# Side-chain replacements in a minibinder against an iron-sulfur cluster biosynthesis family protein

The target was an iron-sulfur cluster biosynthesis family protein from Pseudomonadota.

Target sequence: MNNAKLVIPNCNEFMSIYGFDCEIDDAIQTVKFVNGDERVTLSFDLTVNSVRFLFYRKDCIVVDLYLEGLSELYLDENGNYLSFKFSNGLHILIKLYPQINITGTTLL

Starting binder: MSEEEYNRLSILLFLLQIAMESEDLLVAEVANIALNVVAKHGKGSDEELAEKLRRALDRDPEEQIEVLKEVKEKLFPEEEREKYADIFEELFNR

Modelled complex:
């Protein structure tokens, strides 16, 4: 079934890139990335295609965002960014260098 | 995408930008709370509010506070307003 099931990078793919850590517990895949005093944690619920973004600077939460309907995740092979597409037309980009930055767009 | 959903997603993205960029930590924290509430409760839309948020993106914290108050009043279900009442009191009454 083409495009019927979300495929995300497995933990080994994430951990092959410097700064990433990944684990799976039950149906939740949790990916962590650290760049200096900034951290992002992504929690993917593989049964409902959801993601939770947690972003910290200097141990302070900056963003805590939960979204459903994740349809595509792209992990840059050099680890410079992550790109998320959602079924409702939302796109989220997480740049990882030089500082972690989370942005987004919508398509009408 | 319907205009209603476009406006809701625009509100979400504008709140994300305030949370990421505001130098007032309490404003950023309340924007982050609002971001999560809008993402979770999905169906609300308010074109005028989306425009107010867009205009507030690069403005003083006082202007951002006023729009965040309106976000709370228009888009939060009662249970969420009660859950965060203390932080709302702290932000909106200073």
């Amino acid at each position: 079934m083409n495009n019927a099931k979300l495929v995300i990078p497995n933990c080994n793919e994430f951990m092959s890139i410097y700064g990433f850590d990944c684990e799976i517990d039950d149906a939740i895949q949790t990916v962590k990335f650290v760049n200096g005093d900034e951290r992002v944690t992504l929690s993917f619920d593989l049964t409902v295609n959801s993601v939770r973004f947690l972003f910290y600077r200097k141990d302070c939460i900056v963003v805590d965002l939960y979204l459903e309907g994740l349809s595509e995740l792209y992990l840059d092979e050099n680890g410079n960014y992550l790109s998320f597409k959602f079924s409702n037309g939302l796109h989220i980009l997480i740049k990882l260098y030089p500082q972690i930055n989370i942005t987004g767009t919508t398509l009408l | 995408m319907s205009e209603e959903e476009y406006n809701r997603l625009s509100i979400l993205l504008f709140l994300l930008q305030i949370a990421m960029e505001s130098e007032d930590l309490l404003v950023a924290e309340v924007a982050n709370i609002a971001l999560n509430v809008v993402a979770k409760h999905g169906k609300g839309s308010d074109e005028e509010l989306a425009e107010k948020l867009r205009r507030a993106l690069d403005r003083d914290p006082e202007e951002q506070i006023e729009v965040l108050k309106e976000v709370k009043e228009k888009l939060f279900p009662e249970e969420e307003r009660e859950k965060y009442a203390d932080i709302f009191e702290e932000l909106f009454n200073r």

All structures and binding changes described here were predicted by computation, not observed in experiments.

## 1. Glu5 to Phe

Changing Glu5 to Phe in the binder's first helix was predicted to destabilize the complex. The glutamate had only grazed target Asn88, and the variant could not be placed reliably. So marginal a contact did not explain the loss. The starting design remained the current lead.

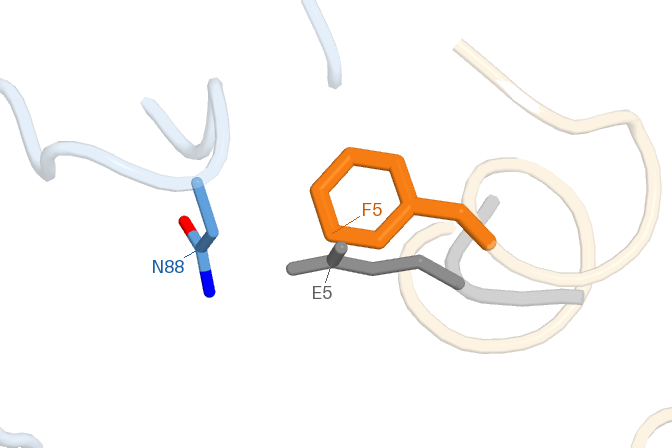
Glu5 to Phe beside target Asn88, with the old side chain gray, the new one orange and target residues blue. In every panel, a dashed line is a polar contact in that particular model; a bond that most other predictions lack is treated as absent in the text.

## 2. Leu16 to Tyr

Leu16 to Tyr, also in helix 1, came out far behind in the prediction. Leucine had rested against target Val63, Ile102 and Thr103, whereas tyrosine gave no dependable binding mode. Its long, polar-tipped ring probably did not fit this largely nonpolar strand surface.

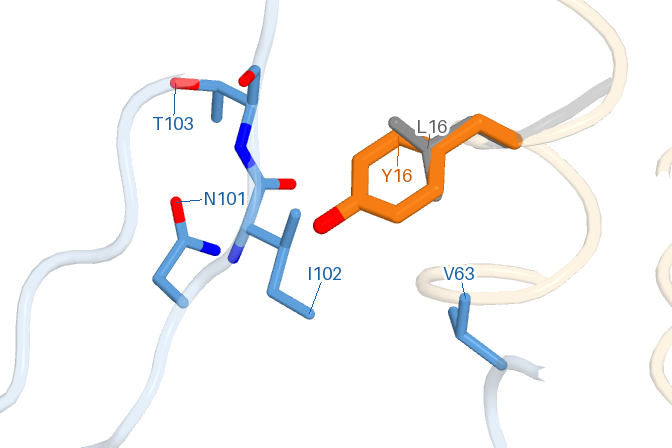
Leu16 to Tyr, overlaid on the earlier pose, with target Val63, Ile102 and Thr103.

## 3. Leu35 to Ile

In helix 2, Leu35 to Ile left predicted affinity about the same and was not kept. Both isomers touched target Leu65, suggesting that leucine's exact shape was not essential.

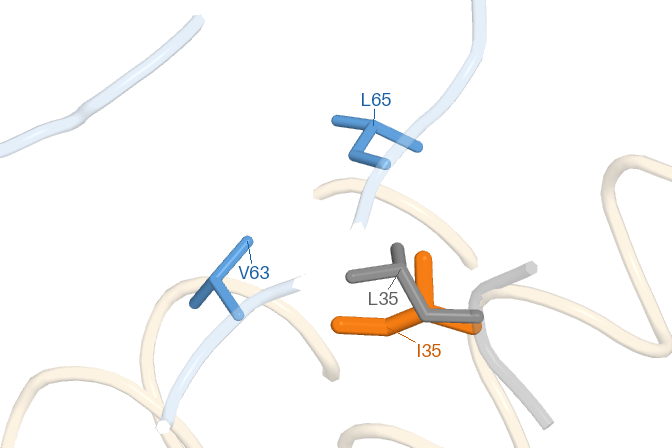
Leu35 to Ile near target Val63 and Leu65.

## 4. Leu35 to Glu

With Leu35 to Glu, predicted affinity decreased sharply. No trustworthy structure of the complex emerged, but leucine had faced target Leu65, and stripping water from a carboxylate beside that hydrocarbon would likely be costly.

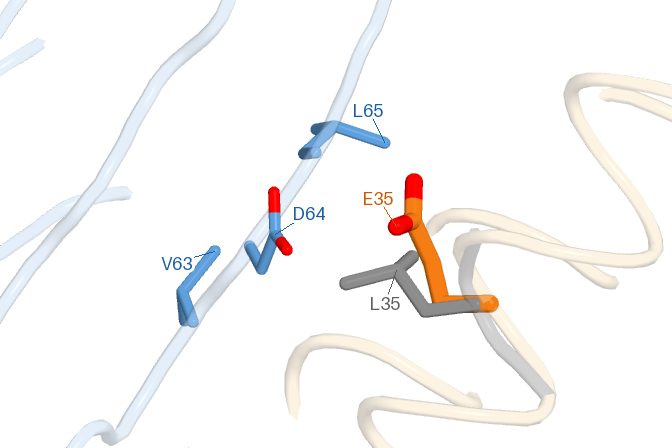
Leu35 to Glu, overlaid on the earlier pose, with target Val63, Asp64 and Leu65.

## 5. Ala19 to Met

The Ala19 to Met variant was predicted to bind much more weakly. This helix 1 alanine had just brushed target Val62, and with methionine the binder's placement became uncertain. There may have been too little room for a long side chain.

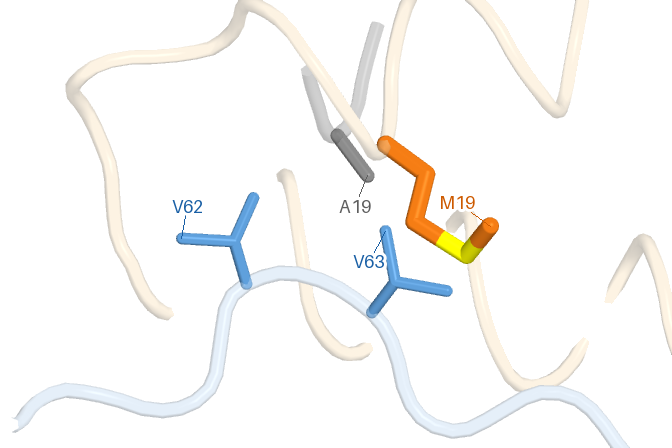
Ala19 to Met near target Val62 and Val63.

## 6. Asn32 to Ile

Asn32 to Ile, in helix 2, was predicted to destabilize the complex severely. Asparagine had contacted target Val63 and Asp64 and hydrogen-bonded to the Asp64 backbone. An isoleucine side chain cannot make that bond, which may be why the variant found no convincing position.

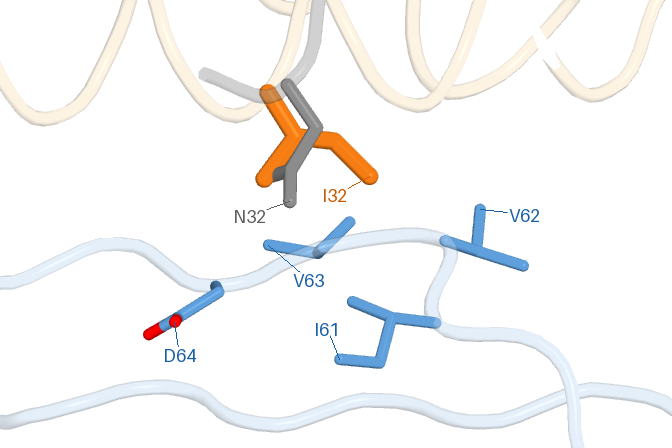
Asn32 to Ile beside target Val62, Val63 and Asp64.

## 7. Met20 to Leu

Met20 to Leu, in helix 1, increased predicted affinity. Leucine preserved the contacts with target Phe55 and Val63 and the hydrogen bond from its own backbone to target Arg57, while trading target Asn101 for Ile102. Binder Leu9 also reached target Asn88.

The shorter, less flexible side chain plausibly fitted this hydrophobic patch more neatly. This variant became the current lead.

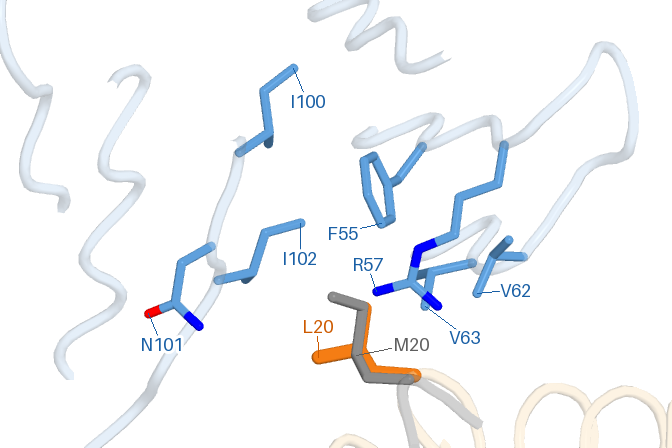
Met20 to Leu among target Phe55, Arg57, Val63, Asn101 and Ile102.

## 8. Leu16 to Met

Leu16 to Met fell far behind the current lead in the prediction. Leucine had sat against target Val63, and the variant yielded no reliable arrangement. Since nonpolar methionine fared badly, as tyrosine had, the site seemed to depend on leucine's compact, branched shape.

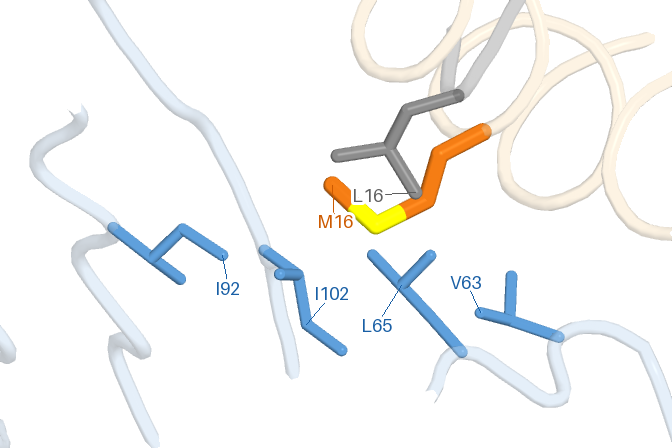
Leu16 to Met with target Val63, Leu65, Ile92 and Ile102.

## 9. Asn36 to Leu

Predicted affinity dropped steeply with Asn36 to Leu in helix 2. In the current lead, asparagine hydrogen-bonded to the backbone of target Asp64 and Tyr66 and touched Leu65 between them. The variant's geometry was unresolved, but leucine, though similar in size, would presumably leave those backbone groups without a partner.

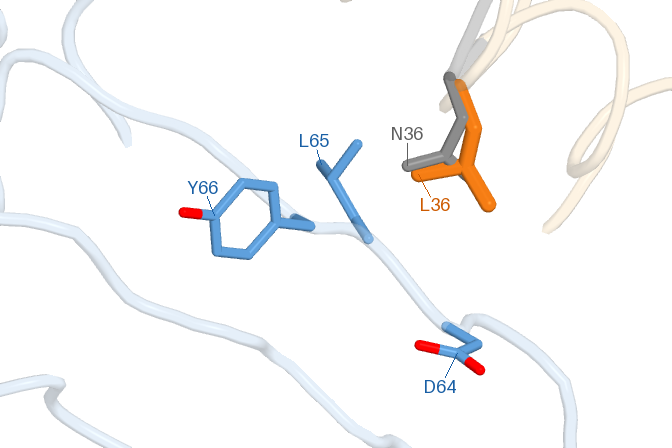
Asn36 to Leu, overlaid on the earlier pose, with target Asp64, Leu65 and Tyr66.

## 10. Met1 to Ile

Met1 to Ile came out about level in the prediction, so methionine stayed. The binder's N-terminal residue moved its contact from target Gly89 to Leu108. Both lay in loops, and a mobile chain end may have gained little from one over the other.

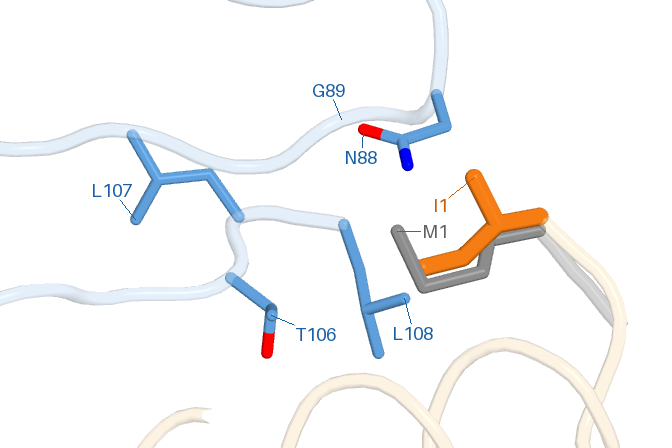
Met1 to Ile near target Asn88, Gly89, Leu107 and Leu108.

## 11. Tyr6 to Ser

Tyr6 to Ser, early in helix 1, made little difference to predicted binding and was not carried forward. Tyrosine had leaned on target Thr106, while serine made no lasting contact. The ring apparently contributed little.

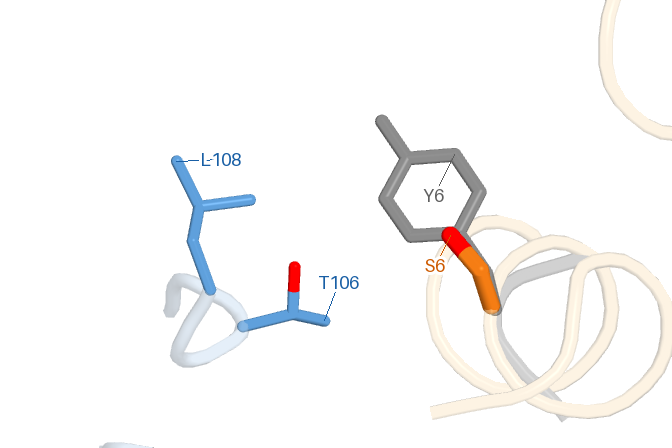
Tyr6 to Ser near target Thr106 and Leu108.

## 12. Leu9 to Asn

Leu9 to Asn, in helix 1, was predicted to stabilize the complex. Leucine had lain against two polar target residues, Asn88 and Thr106. Asparagine hydrogen-bonded to both, and to the Asn88 backbone, while nestling against target Leu90 and Thr106. Binder Met1 also gained a contact with target Leu107.

The amide probably helped by pairing with polar groups that leucine could only cover. The replacement joined Leu20 in the current lead.

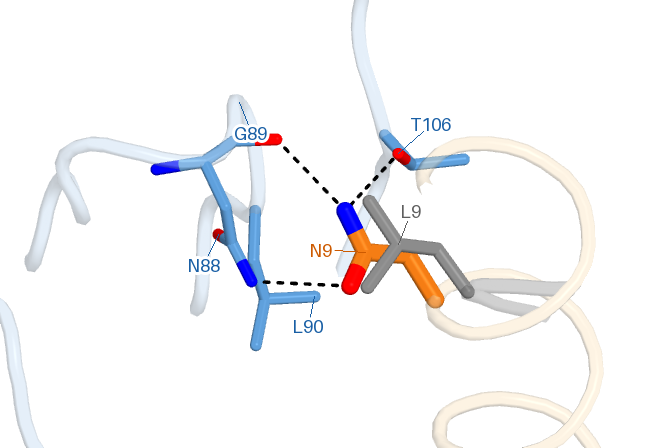
Leu9 to Asn among target Asn88, Gly89, Leu90 and Thr106.

## 13. Tyr6 to Met

Predicted affinity was essentially unchanged by Tyr6 to Met, and tyrosine was retained. It had touched target Thr106 and Leu108 in the current lead, whereas methionine reached only Leu108. Together with the serine variant, this pointed to a tolerant position.

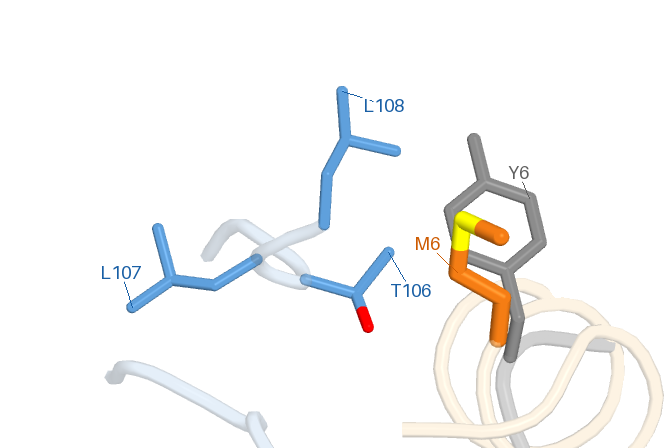
Tyr6 to Met beside target Thr106, Leu107 and Leu108.

## 14. Asn32 to Tyr

The Asn32 to Tyr variant was predicted to bind far more weakly. Tyrosine lay against target Asp64 but lost both the hydrogen bond to its backbone and the contact with target Val63. As with isoleucine, extra bulk seemed a poor substitute for a small amide paired with the strand.

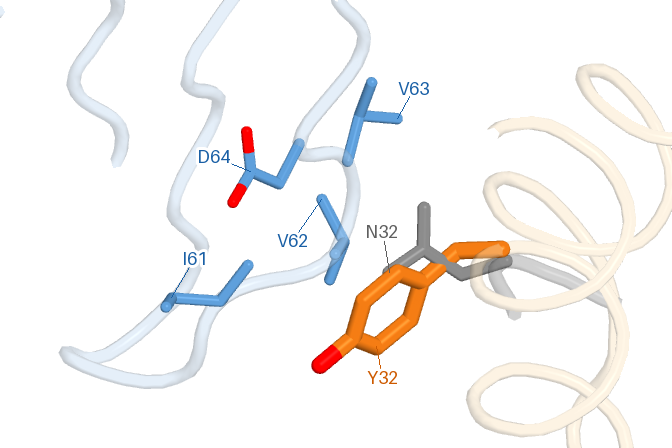
Asn32 to Tyr beside target Val62, Val63 and Asp64.

## 15. Leu35 to Tyr

Leu35 to Tyr came out behind in the prediction. Tyrosine left target Leu65 for Leu67 and Leu90 and hydrogen-bonded to target Asn88, and the binder shifted.

Binder Asn9 and Leu16 picked up contacts, but Asn9 lost its bond to the target's Asn88 backbone, and binder Met1 and Tyr6 parted from target Leu107 and Thr106, respectively. Accommodating the ring apparently cost more than the new contacts returned.

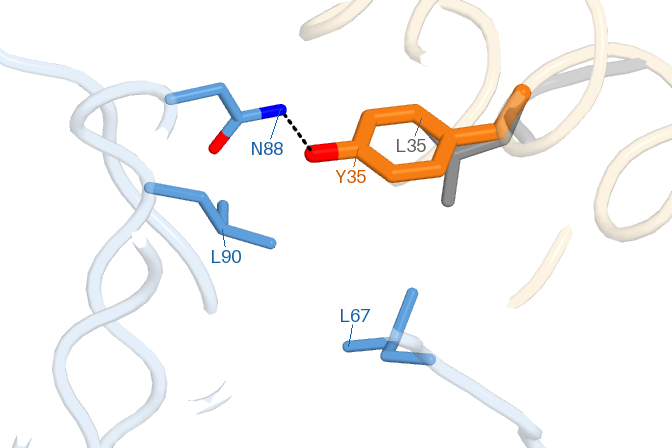
Leu35 to Tyr, with the old binder overlaid on the new pose, near target Leu67, Asn88 and Leu90.

## 16. Leu35 to Ala

The Leu35 to Ala variant was predicted to bind more tightly. Alanine only skimmed target Leu65, leucine's former partner, but binder Leu16 and Asn36 now both met that residue, and Asn36 regained its hydrogen bond to the target's Tyr66 backbone.

Removing bulk may have let these neighbours settle onto the strand. Ala35 entered the current lead alongside Asn9 and Leu20.

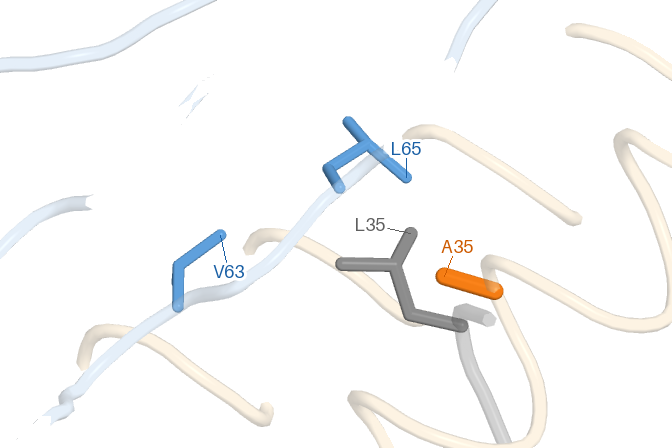
Leu35 to Ala near target Val63 and Leu65.

## 17. Ala39 to Val

Ala39 to Val, in helix 2, decreased predicted affinity. Alanine had scarcely reached target Tyr66 and Leu67, and valine made firmer contact with Leu67. Binder Gln17, Leu20 and Ser22 gained interactions, but binder Asn9 lost its hydrogen bond to target Thr106, and binder Met1 left target Asn88 and Leu108. The added bulk may have disturbed the seating of helix 1.

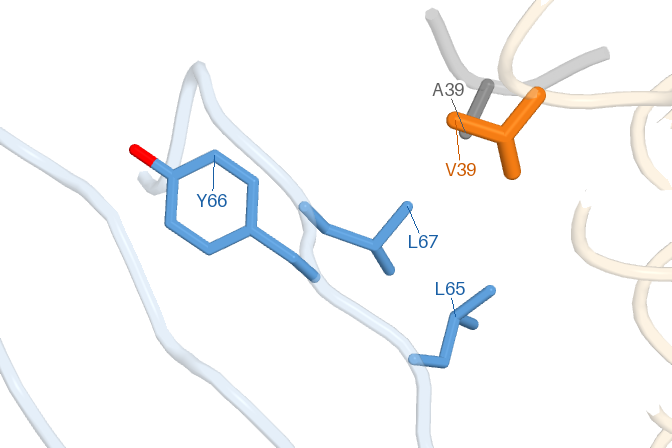
Ala39 to Val beside target Leu65, Tyr66 and Leu67.

## 18. Ala39 to Gln

Ala39 to Gln was predicted to destabilize the complex. Glutamine reached target Leu65 and Leu67, and binder Ser10 and Gln17 formed new hydrogen bonds. However, binder Asn9 again lost its bond to target Thr106, while binder Met1 and Leu13 separated from target Asn88 and Leu90, respectively. Since both a polar and a nonpolar replacement fell behind, size was the likelier problem.

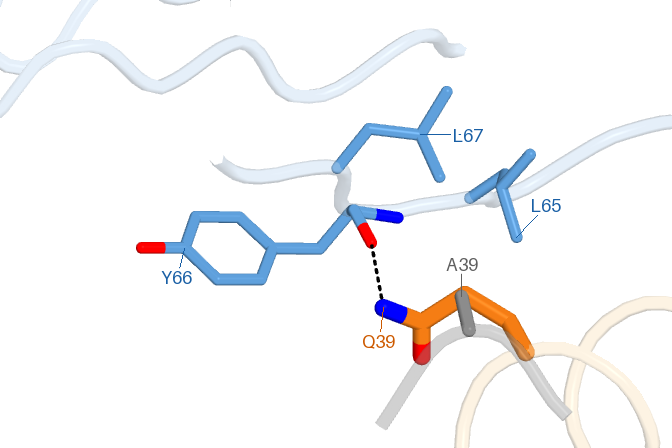
Ala39 to Gln beside target Leu65, Tyr66 and Leu67.

## 19. Leu13 to Val

With Leu13 to Val in helix 1, the design was predicted to bind more weakly. Leucine had spanned target Leu90, Gly104 and Thr105, but valine reached only Gly104. Despite gains at binder Leu12, Gln17 and Leu20, binder Asn9 lost hydrogen bonds to target Asn88 and Thr106. Valine was probably too short to fill the space over the glycine.

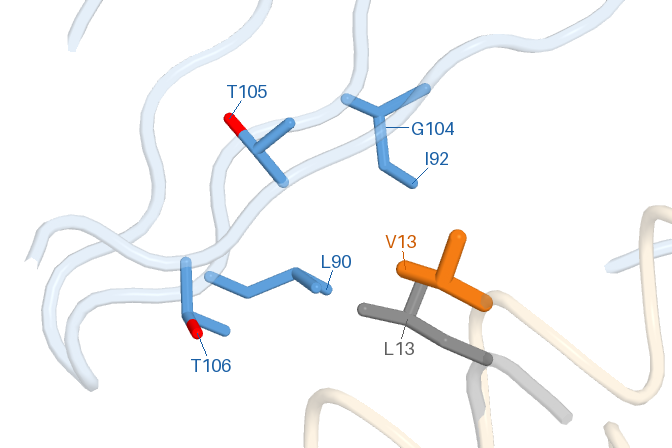
Leu13 to Val among target Leu90, Gly104, Thr105 and Thr106.

## The final design and what this target wants

The best design combined Leu9 to Asn, Met20 to Leu and Leu35 to Ala. It came out far ahead of the start in the prediction, with a confidently modelled interface.

Final binder: MSEEEYNRNSILLFLLQIALESEDLLVAEVANIAANVVAKHGKGSDEELAEKLRRALDRDPEEQIEVLKEVKEKLFPEEEREKYADIFEELFNR

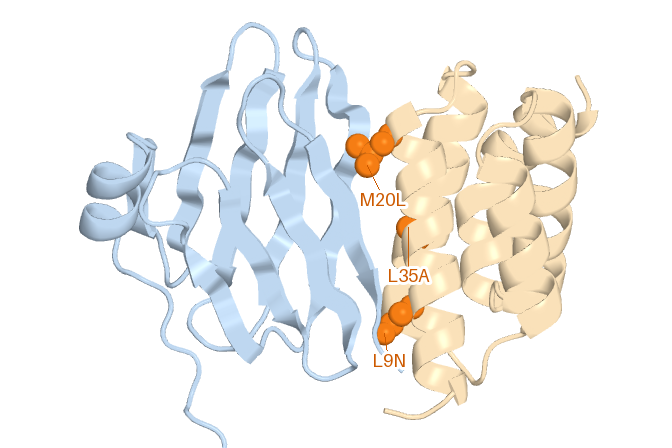
The final complex, with the target pale blue, the binder pale orange and the side chains that differ from the start as orange spheres.

The predictions favored a row of leucines on binder helix 1: Leu13 over target Leu90, Gly104 and Thr105, Leu16 against target Val63 and Leu65, and Leu20 against target Phe55, Val63 and Ile102. Shape appeared to matter, since other nonpolar residues did worse at each site.

They also favored asparagine where the target offered hydrogen bonds. Binder Asn9 paired with target Asn88 and Thr106, binder Asn32 with the target backbone at Asp64, and binder Asn36 with that backbone at Asp64 and Tyr66. The hydrophobic or aromatic alternatives tried at these positions all ranked lower.

At binder positions 35 and 39, the predictions preferred alanine, disfavoring glutamate or tyrosine at 35 and added bulk at 39, even when new contacts formed. Position 19 likewise did better with alanine than methionine, while positions 1 and 6 tolerated the replacements tried. Overall, the favored binder set well-fitted leucines on the hydrophobic strands, amides against the polar groups, and small residues where space seemed tight.